The target is a DUF1573 domain-containing protein from Flavobacteriaceae.

Target sequence: MKRLFYILLLLSIVGCSVRKHQLNTNDLSNSSIYDFGITKKAESLRATFVLKNTFDNPINLYKVATSCKCVKAELNKTKLKPDESTKVNVTFNTEGLKGLQKKVITIETDNPHNKYLQFYIKTEIID

Starting nanobody, numbered sequentially along the chain: QVQLVESGGGLVQPGRSLRLSCAASGYIFRFFYSAWYRQAPGKQRELVASIDSDGSTDYADSVKGRFTISRDNGKNTVYLQMNSLKPEDTAVYYCNVGGLDYWGQGTQVTVSS

Co-folded model of the target and the binder:
Amino acid sequence: MKRLFYILLLLSIVGCSVRKHQLNTNDLSNSSIYDFGITKKAESLRATFVLKNTFDNPINLYKVATSCKCVKAELNKTKLKPDESTKVNVTFNTEGLKGLQKKVITIETDNPHNKYLQFYIKTEIID
Amino acid sequence: QVQLVESGGGLVQPGRSLRLSCAASGYIFRFFYSAWYRQAPGKQRELVASIDSDGSTDYADSVKGRFTISRDNGKNTVYLQMNSLKPEDTAVYYCNVGGLDYWGQGTQVTVSS
């Protein structure tokens, strides 16, 4: 029990290391978070994510929407065969924001069981 | 399909109030920011107010203190309460969600002295 818990905890730590740029469509959930860490005011934070289609079928990526006007997200490629990937280029402008910030990026797909793929970005903004 | 329906516009005297509504359909509204824009004849569409999914708001300087944006996630609706209306507020008002390139017909607001 404790040894399995430590293995799962270690995998979680490794998972946190992998969180930097890799997104798999099967694994996207409300717990998929990329952390920019502690940042200073009025920064333009950028990250590029590699979104891999790990479903068994091809997908179309229709729309990218954000929870904050301060976040822009763009896709390089919108049709993915199984195991194909696209880049999701994210810019997060923190001007006028303070404290803990958590934003969601939503990608609409044609997959009937996974119509919306979501992941989060966060930062803590200090003076 | 995303559909946006603006309503609540009208002809009013200066100093009066209107409340605009934007009903959204077709996707999960609660995760998207929402915004109101306006466009007067011969002018560019300008941002009036925005509200993030967590409720944080931002306003154009010309409307601060007079306009209030709000949202109801249960009804997939964003509102714009417009108080102390001025002739300069005359425009067609449009809502937008998530930064998507979907626009409704808008709702006309006319403030006539």
């Amino acid at each position: 029990m404790k040894r399995l818990f430590y293995i799962l905890l270690l995998l979680s730590i490794v998972g946190c290391s992998v969180r930097k740029h890799q997104l798999n469509t099967n694994d996207l959930s409300n717990s998929s978070i990329y952390d920019f860490g502690i940042t200073k005011k009025a920064e333009s934070l950028r990250a590029t994510f590699v979104l891999k289609n790990t479903f068994d079928n091809p997908i179309n990526l229709y729309k990218v929407a954000t929870s904050c006007k301060c976040v822009k997200a763009e896709l390089n490629k919108t049709k993915l065969k199984p195991d194909e990937s696209t880049k999701v280029n994210v810019t997060f402008n923190t001007e006028g924001l303070k404290g803990l910030q958590k934003k969601v990026i939503t990608i609409e797909t044609d997959n009937p069981h996974n119509k919306y793929l979501q992941f989060y970005i966060k930062t803590e903004i200090i003076d | 399909q995303v559909q946006l329906v603006e309503s609540g516009g009208g002809l009013v005297q200066p100093g009066r109030s209107l409340r605009l509504s934007c009903a959204a359909s077709g996707y999960i509204f609660r995760f998207f920011y929402s915004a109101w824009y306006r466009q007067a004849p011969g002018k560019q569409r300008e941002l009036v107010a925005s509200i993030d999914s967590d409720g944080s708001t931002d306003y154009a300087d010309s409307v601060k203190g007079r306009f209030t944006i709000s949202r109801d996630n249960g009804k997939n609706t964003v509102y714009l309460q417009m108080n102390s209306l001025k002739p300069e507020d005359t425009a067609v008002y449009y809502c937008n969600v998530g930064g998507l390139d979907y626009w409704g017909q808008g709702t006309q607001v006319t403030v006539s002295s």

All structures and binding outcomes here are computer predictions, not measurements.

The first mutant has glutamate in place of both Tyr33 and Ser34 in the binder's CDR1, and glutamine in place of Gly99 in CDR3. Its predicted interaction with the target suffers badly, and no reliable pose emerges. Of the original residues, only Tyr33 makes steady contact, with a backbone hydrogen bond to target Thr66 and packing along the Ser67–Cys68–Lys69 loop.

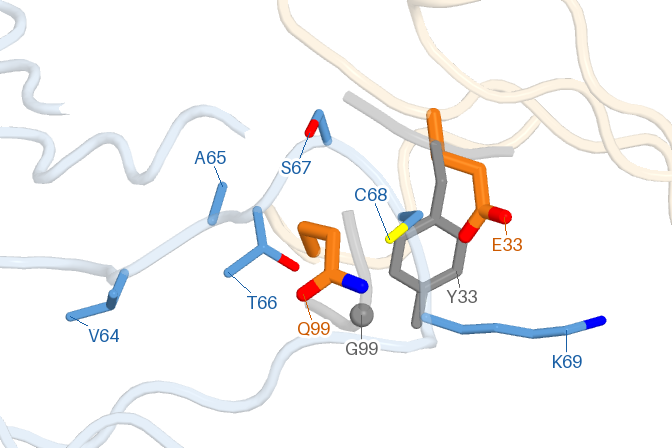
Glu33 and Gln99 by target residues Val64 to Lys69, with old side chains gray, new ones orange and the target blue. These views use one predicted model apiece and draw its polar contacts as dashes; the text goes by what most predictions agree on, which may be fewer bonds.

Leucine in place of Phe32 in CDR1 is a predicted gain for binding, and this mutant becomes the running best. Phenylalanine rests on target Ala65 and Thr106, whereas leucine keeps only Ala65. Contacts alone do not explain the gain, though the smaller hydrophobic side chain may fit more easily.

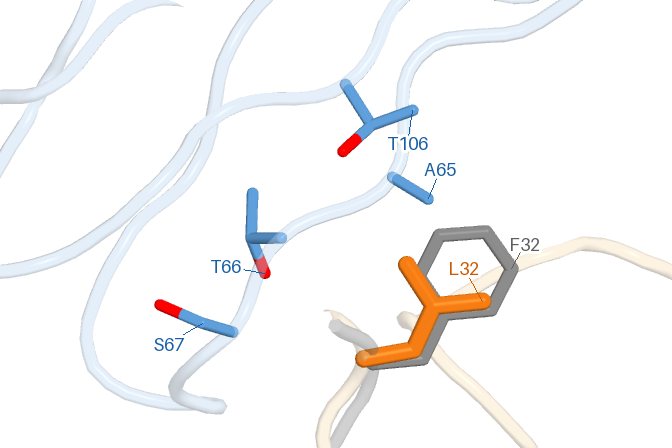
The Leu32 swap by target Ala65 and Thr106.

If we introduce glutamate in place of Asp52, tyrosine in place of Ser53 and isoleucine in place of Asp54, we expect far looser binding, with no dependable pose. The original CDR2 residues pack on target Cys68, pair backbones with Ser67 and form a salt bridge with Lys103, respectively. Isoleucine cannot make that bridge, and the larger neighbors may crowd the loop.

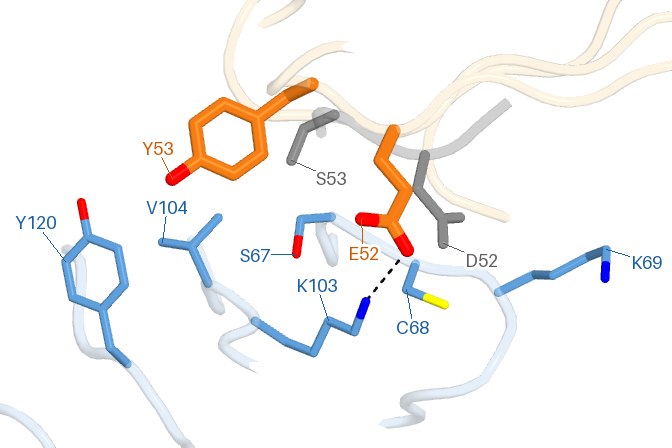
Glu52 and Tyr53 by target Ser67, Cys68 and Lys103.

With tyrosine in place of Phe31 and phenylalanine in place of Tyr33, the modelled complex binds about as tightly as the running best, which stays. Phe33 keeps all of tyrosine's contacts, suggesting that the hydroxyl is dispensable. Tyr31 holds target Val104 but loses Gln118, and the binder's Asp54 loses its salt bridge.

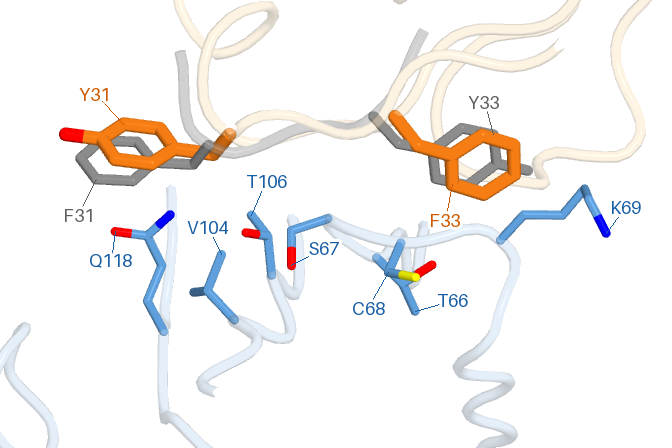
Phe33 and Tyr31 by the target's Ser67–Lys69 loop and Val104.

With aspartate in place of Tyr33, predicted binding moves sharply downward, and no pose is convincing. A short, acidic side chain probably cannot cover target Ser67 to Lys69 as the ring does, despite the lysine's positive charge.

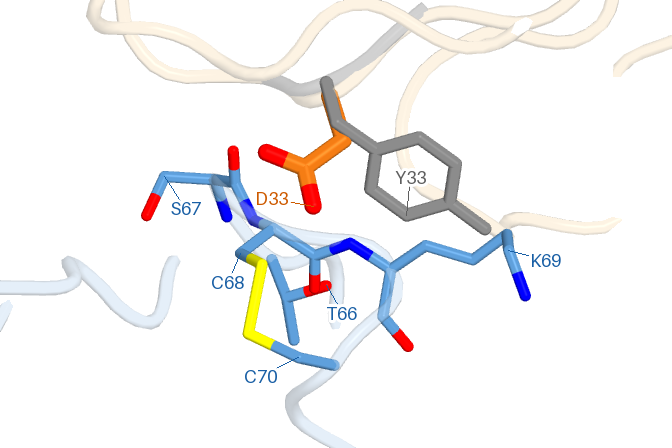
The Asp33 variant laid onto the earlier pose, by target Thr66 to Cys70.

The model says that phenylalanine in place of Leu32, with glutamate in place of Tyr33, greatly weakens the interface, leaving no trustworthy pose. Since Phe32 restores the starting residue, Glu33 is the only difference from the starting design. Both acids therefore appear ill suited to this target loop.

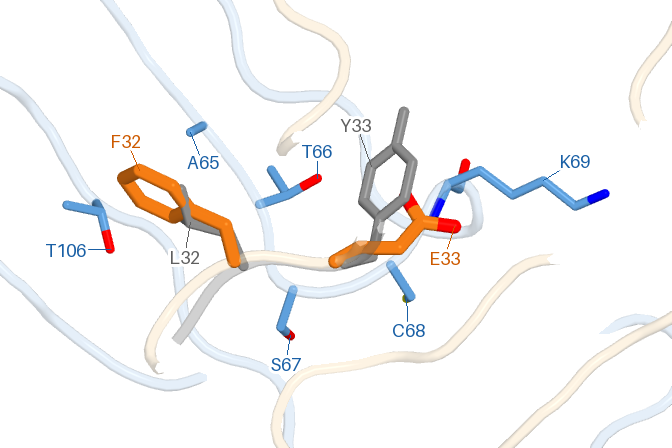
Glu33 and Phe32 by target Ala65 to Lys69 and Thr106.

With tryptophan in place of Asp52, the predicted interaction suffers. Aspartate sits against target Cys68, whereas tryptophan lies on Lys102, Lys103, Val104 and Tyr120 in a different pose. The bulky ring may not fit the original arrangement, and its new contacts do not compensate.

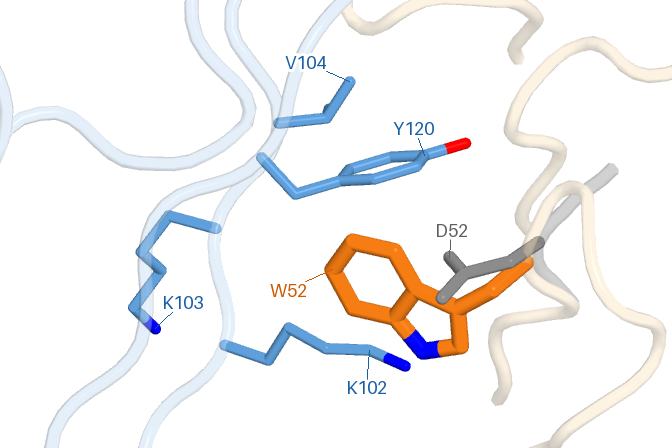
The Trp52 swap by target Lys102 to Val104 and Tyr120, with the old binder laid onto the new pose.

Combining phenylalanine in place of Tyr27, glutamine in place of Gly98 and tryptophan in place of Leu100 is a computed loss for binding. Position 27 leaves target Tyr116, position 98 trades a backbone hydrogen bond with Thr66 for packing on Ala65, and position 100 keeps Lys63 but loses Ala65. The binder's Asp58 gains a salt bridge to target Lys69, while its Leu32 and Leu47 lose their packing.

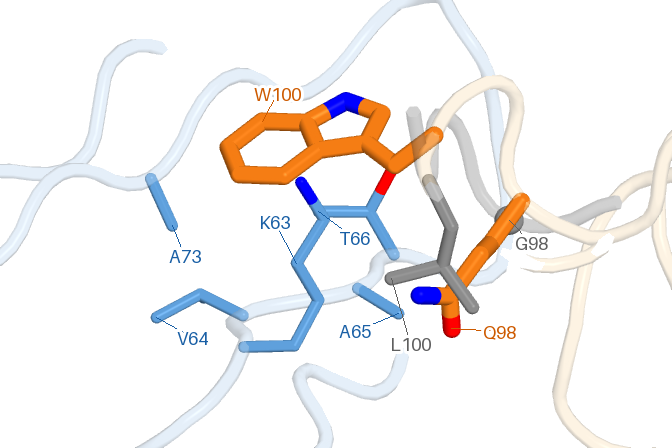
Trp100 and Gln98 by target Lys63 to Thr66.

If we introduce proline in place of Leu32, we expect much looser binding. The pose changes, and proline merely grazes target Gln118 instead of resting on Ala65. Its rigid backbone may distort CDR1 beside the hydrogen bond made by binder residue 33.

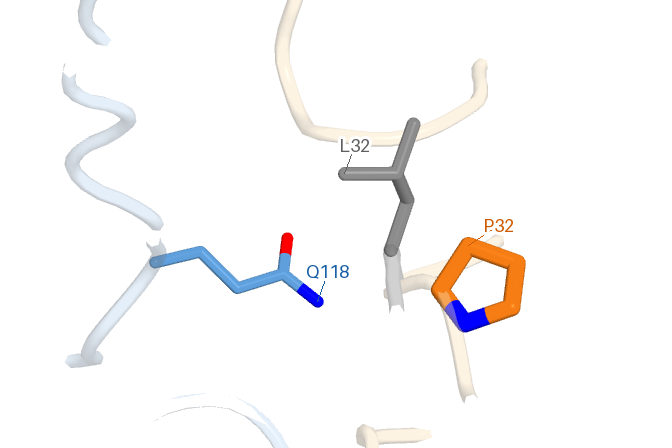
The Pro32 swap by target Gln118, with the old binder laid onto the new pose.

With valine in place of Ile28, tryptophan in place of Gly98 and valine in place of Asp101, the modelled complex binds far less tightly than the running best and has no reliable pose. Ile28 normally packs on target Thr106 and Tyr116, while Asp101 only brushes Lys63. Tryptophan may be too large where Gly98 bonds to the backbone of target Thr66, but no swap is tested alone.

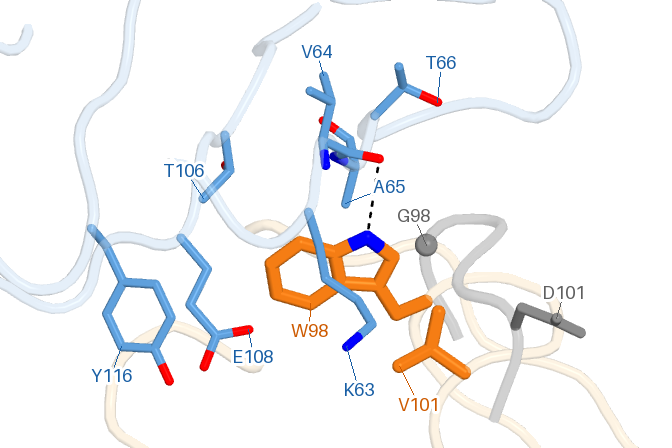
Trp98 and Val101 by target Lys63 to Thr66.

With phenylalanine in place of Tyr27 and asparagine in place of both Leu32 and Ser53, predicted binding moves downward. Phe27 keeps target Tyr116 and adds Ala65, and Asn53 preserves the contacts with Ser67. Polar Asn32, however, only skims the surface around Ala65, and the binder's Asp54 loses its salt bridge. Either loss could contribute.

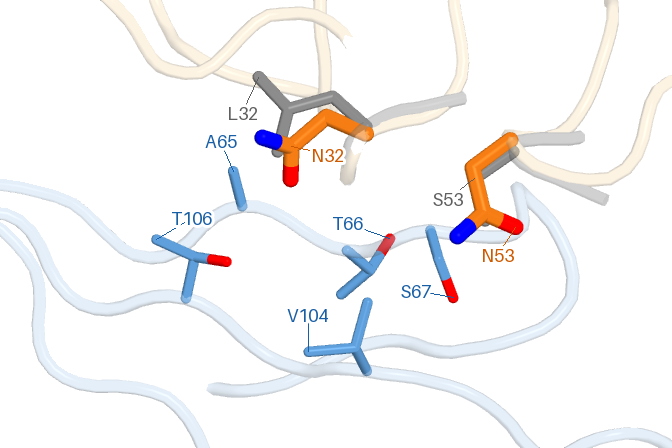
Asn32 and Asn53 by target Ala65 to Ser67 and Thr106.

The model says that histidine in place of Phe31, with tyrosine in place of Ser53, severely weakens the interface, and no credible pose remains. Histidine offers a more polar ring to target Val104 and Gln118. Tyr53 again accompanies a large drop and may crowd target Ser67, though it is never isolated.

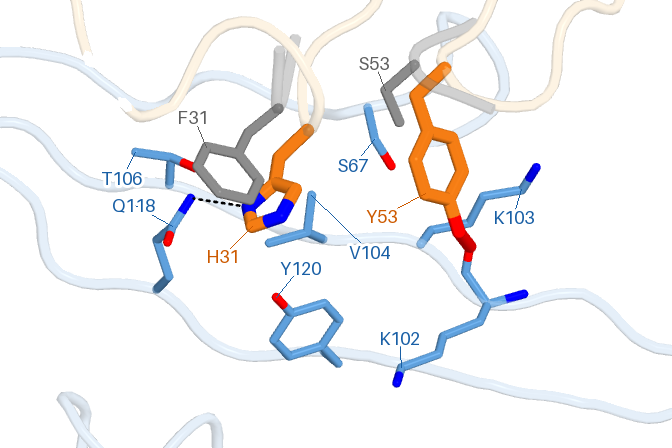
His31 and Tyr53 by target Ser67, Val104 and Gln118.

With isoleucine in place of Tyr27 and leucine in place of Ile28, the predicted interaction is essentially unaffected, and the running best stays. Ile27 has only a glancing contact with target Tyr116, while Leu28 keeps Tyr116 but loses Thr106. This edge of the interface seems to tolerate various hydrophobic shapes.

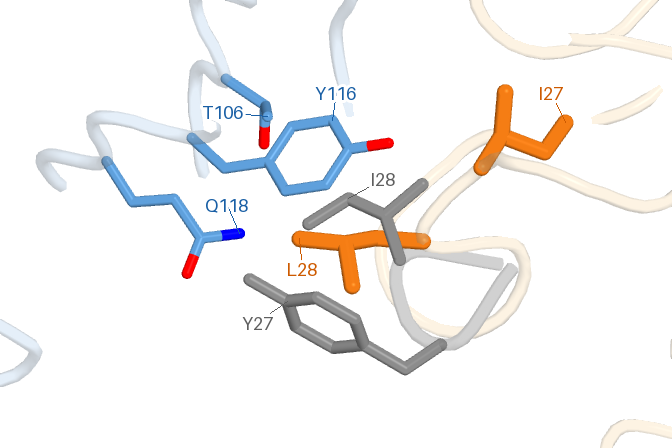
Leu28 and Ile27 by target Thr106, Tyr116 and Gln118.

Arginine in place of Tyr33, together with phenylalanine in place of Leu100, is a large predicted gain for binding and gives the new running best. Arginine lies along target Thr66 to Lys69, though without the backbone hydrogen bond. Phe100 keeps target Lys63 and Ala65 and extends to Glu108 and Tyr116. Elsewhere, binder Ser53 adds a hydrogen bond to the backbone of target Ser67, and binder Asp58 forms a salt bridge with target Lys69, which binder Leu47 leaves. The binder's Leu32 shifts from target Ala65 to Thr106. Broader coverage plausibly helps, but neither swap can be credited alone.

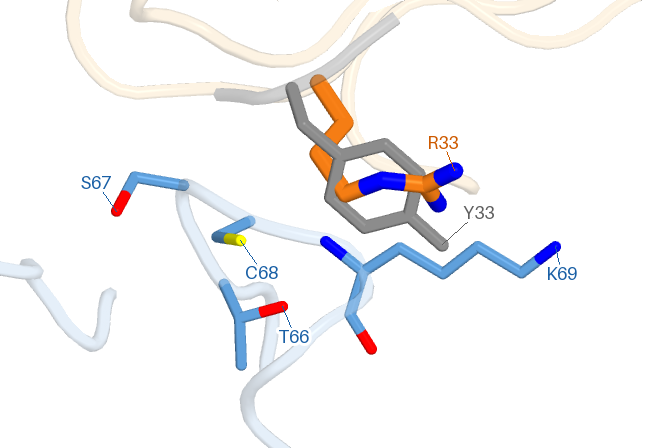
The Arg33 swap by target Thr66 to Lys69.

If we introduce phenylalanine in place of Tyr27, proline in place of Ile28 and glutamine in place of Gly98, we expect tighter binding, and all three are carried forward. Phe27 and Pro28 both rest on target Tyr116, although position 28 gives up Thr106 and Gln118. Gln98 hardly reaches target Ala65. The benefit may be indirect, since binder Phe100 now also covers target Val64 and Thr106, and binder Tyr102 packs on target Glu108.

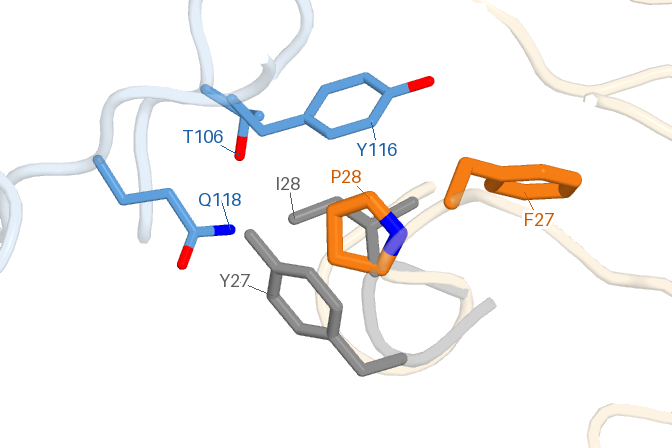
Pro28 and Phe27 by target Thr106, Tyr116 and Gln118.

With tryptophan in place of Arg33, the modelled complex binds less tightly than the running best. Tryptophan covers target Ser67 to Lys69 and restores the backbone hydrogen bond with Thr66, and binder Leu32 regains target Ala65. These contacts do not explain the drop, but arginine's flexible chain may follow the loop better.

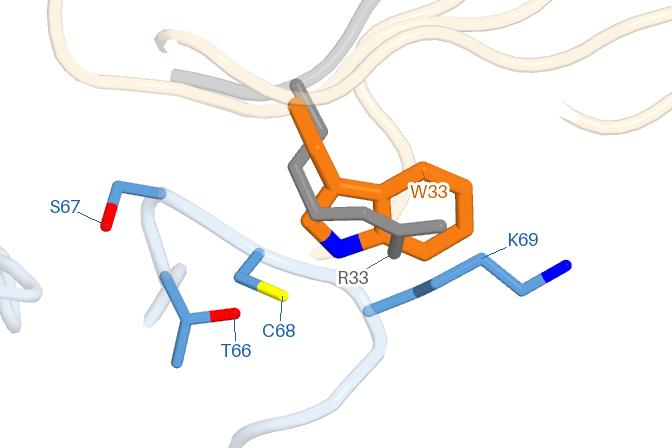
The Trp33 swap by target Thr66 to Lys69.

With glycine in place of Pro28, lysine in place of Arg33 and threonine in place of Ser53, predicted binding moves steeply downward, with no dependable pose. Glycine removes the ring lying on target Tyr116, lysine lacks arginine's flat tip, and threonine adds a branch beside target Ser67. Keeping the positive charge is not enough in this combination.

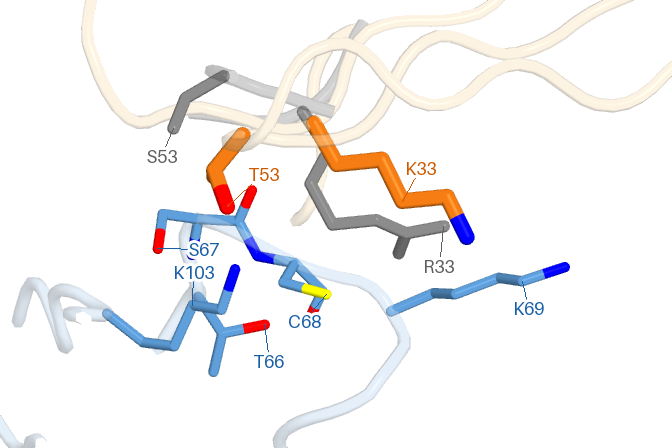
Lys33 and Thr53 by target Thr66 to Lys69, with the variant laid onto the earlier pose.

The model says that methionine in place of Phe31, tyrosine in place of Phe100 and asparagine in place of Tyr102 greatly weaken the interface, leaving no convincing pose. Three aromatic contacts change at once: binder Phe31 on target Val104 and Gln118, Phe100 across the strands, and Tyr102 with its hydrogen bonds to target Glu108 and Tyr116. Their shares in the loss cannot be separated.

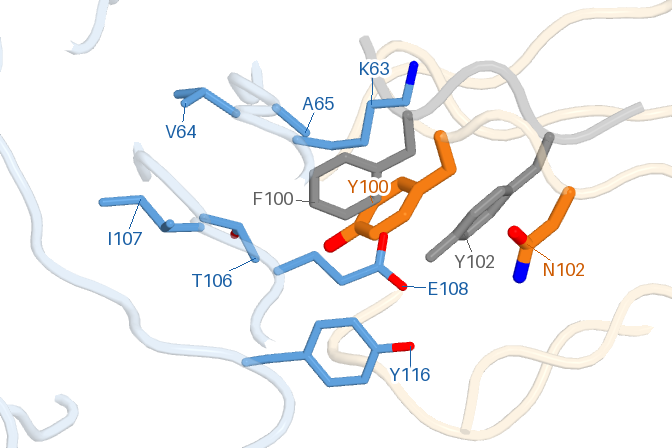
Tyr100 and Asn102 by target Lys63 to Ala65, Glu108 and Tyr116.

With lysine in place of Phe100, asparagine in place of Asp101 and aspartate in place of Tyr102, the predicted interaction suffers heavily. Lys100 and Asp102 make no lasting contact, Asn101 still only brushes target Lys63, and binder Gln98 gains packing on target Ala65. The charged side chains probably cannot replace the rings, and target Glu108 may repel the new aspartate.

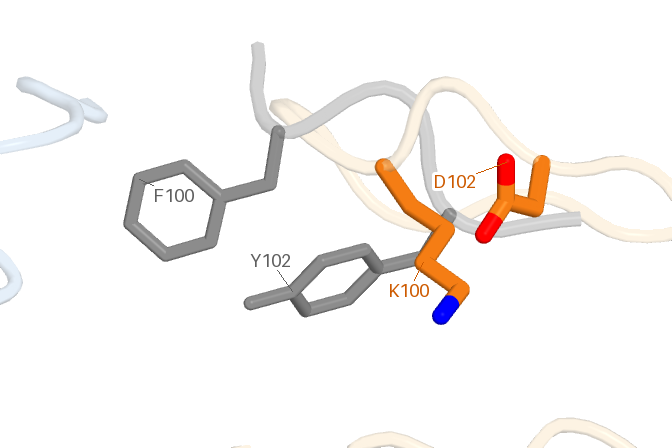
Lys100 and Asp102, with the old binder laid onto the new pose and no target residue near enough to draw.

The best design overall carries Phe27, Pro28, Leu32, Arg33, Gln98 and Phe100. It has a confidently modelled interface and is predicted to bind far better than the starting nanobody.

Final sequence: QVQLVESGGGLVQPGRSLRLSCAASGFPFRFLRSAWYRQAPGKQRELVASIDSDGSTDYADSVKGRFTISRDNGKNTVYLQMNSLKPEDTAVYYCNVQGFDYWGQGTQVTVSS

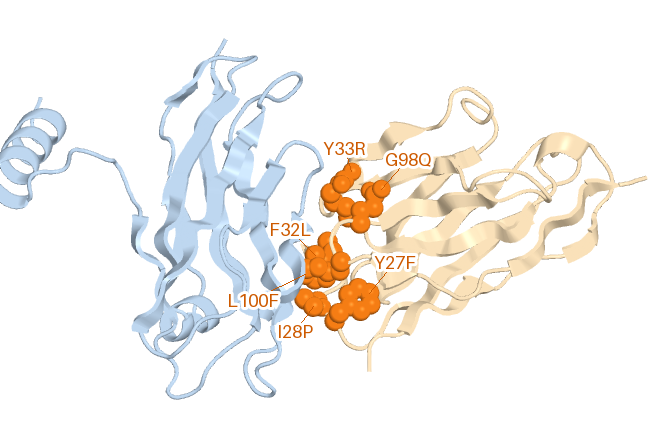
The final complex, with the target pale blue, the binder pale orange and side chains that differ from the start as orange spheres.

The predictions favor hydrophobic and aromatic cover on the target's strands. Binder Phe100 spans target Lys63 to Ala65, Thr106, Glu108 and Tyr116, and binder Tyr102 hydrogen-bonds to the last two. Binder Phe31 covers target Val104 and Gln118, while positions 27 and 28 accept several nonpolar residues against target Tyr116. At binder position 32, leucine is preferred to phenylalanine.

Along the target's Thr66–Lys69 stretch, the predictions favor a large side chain at binder position 33, with arginine ahead of tryptophan. They also favor keeping CDR2 compact and polar, with Asp52 against target Cys68, Ser53 paired with target Ser67, and Asp54 and Asp58 forming salt bridges to target Lys103 and Lys69. They argue against acids at binder position 33, proline at 32 and tryptophan at 52. Less certainly, since these swaps come only in combinations, they disfavor tyrosine at 53 and charged replacements for the rings at 100 and 102.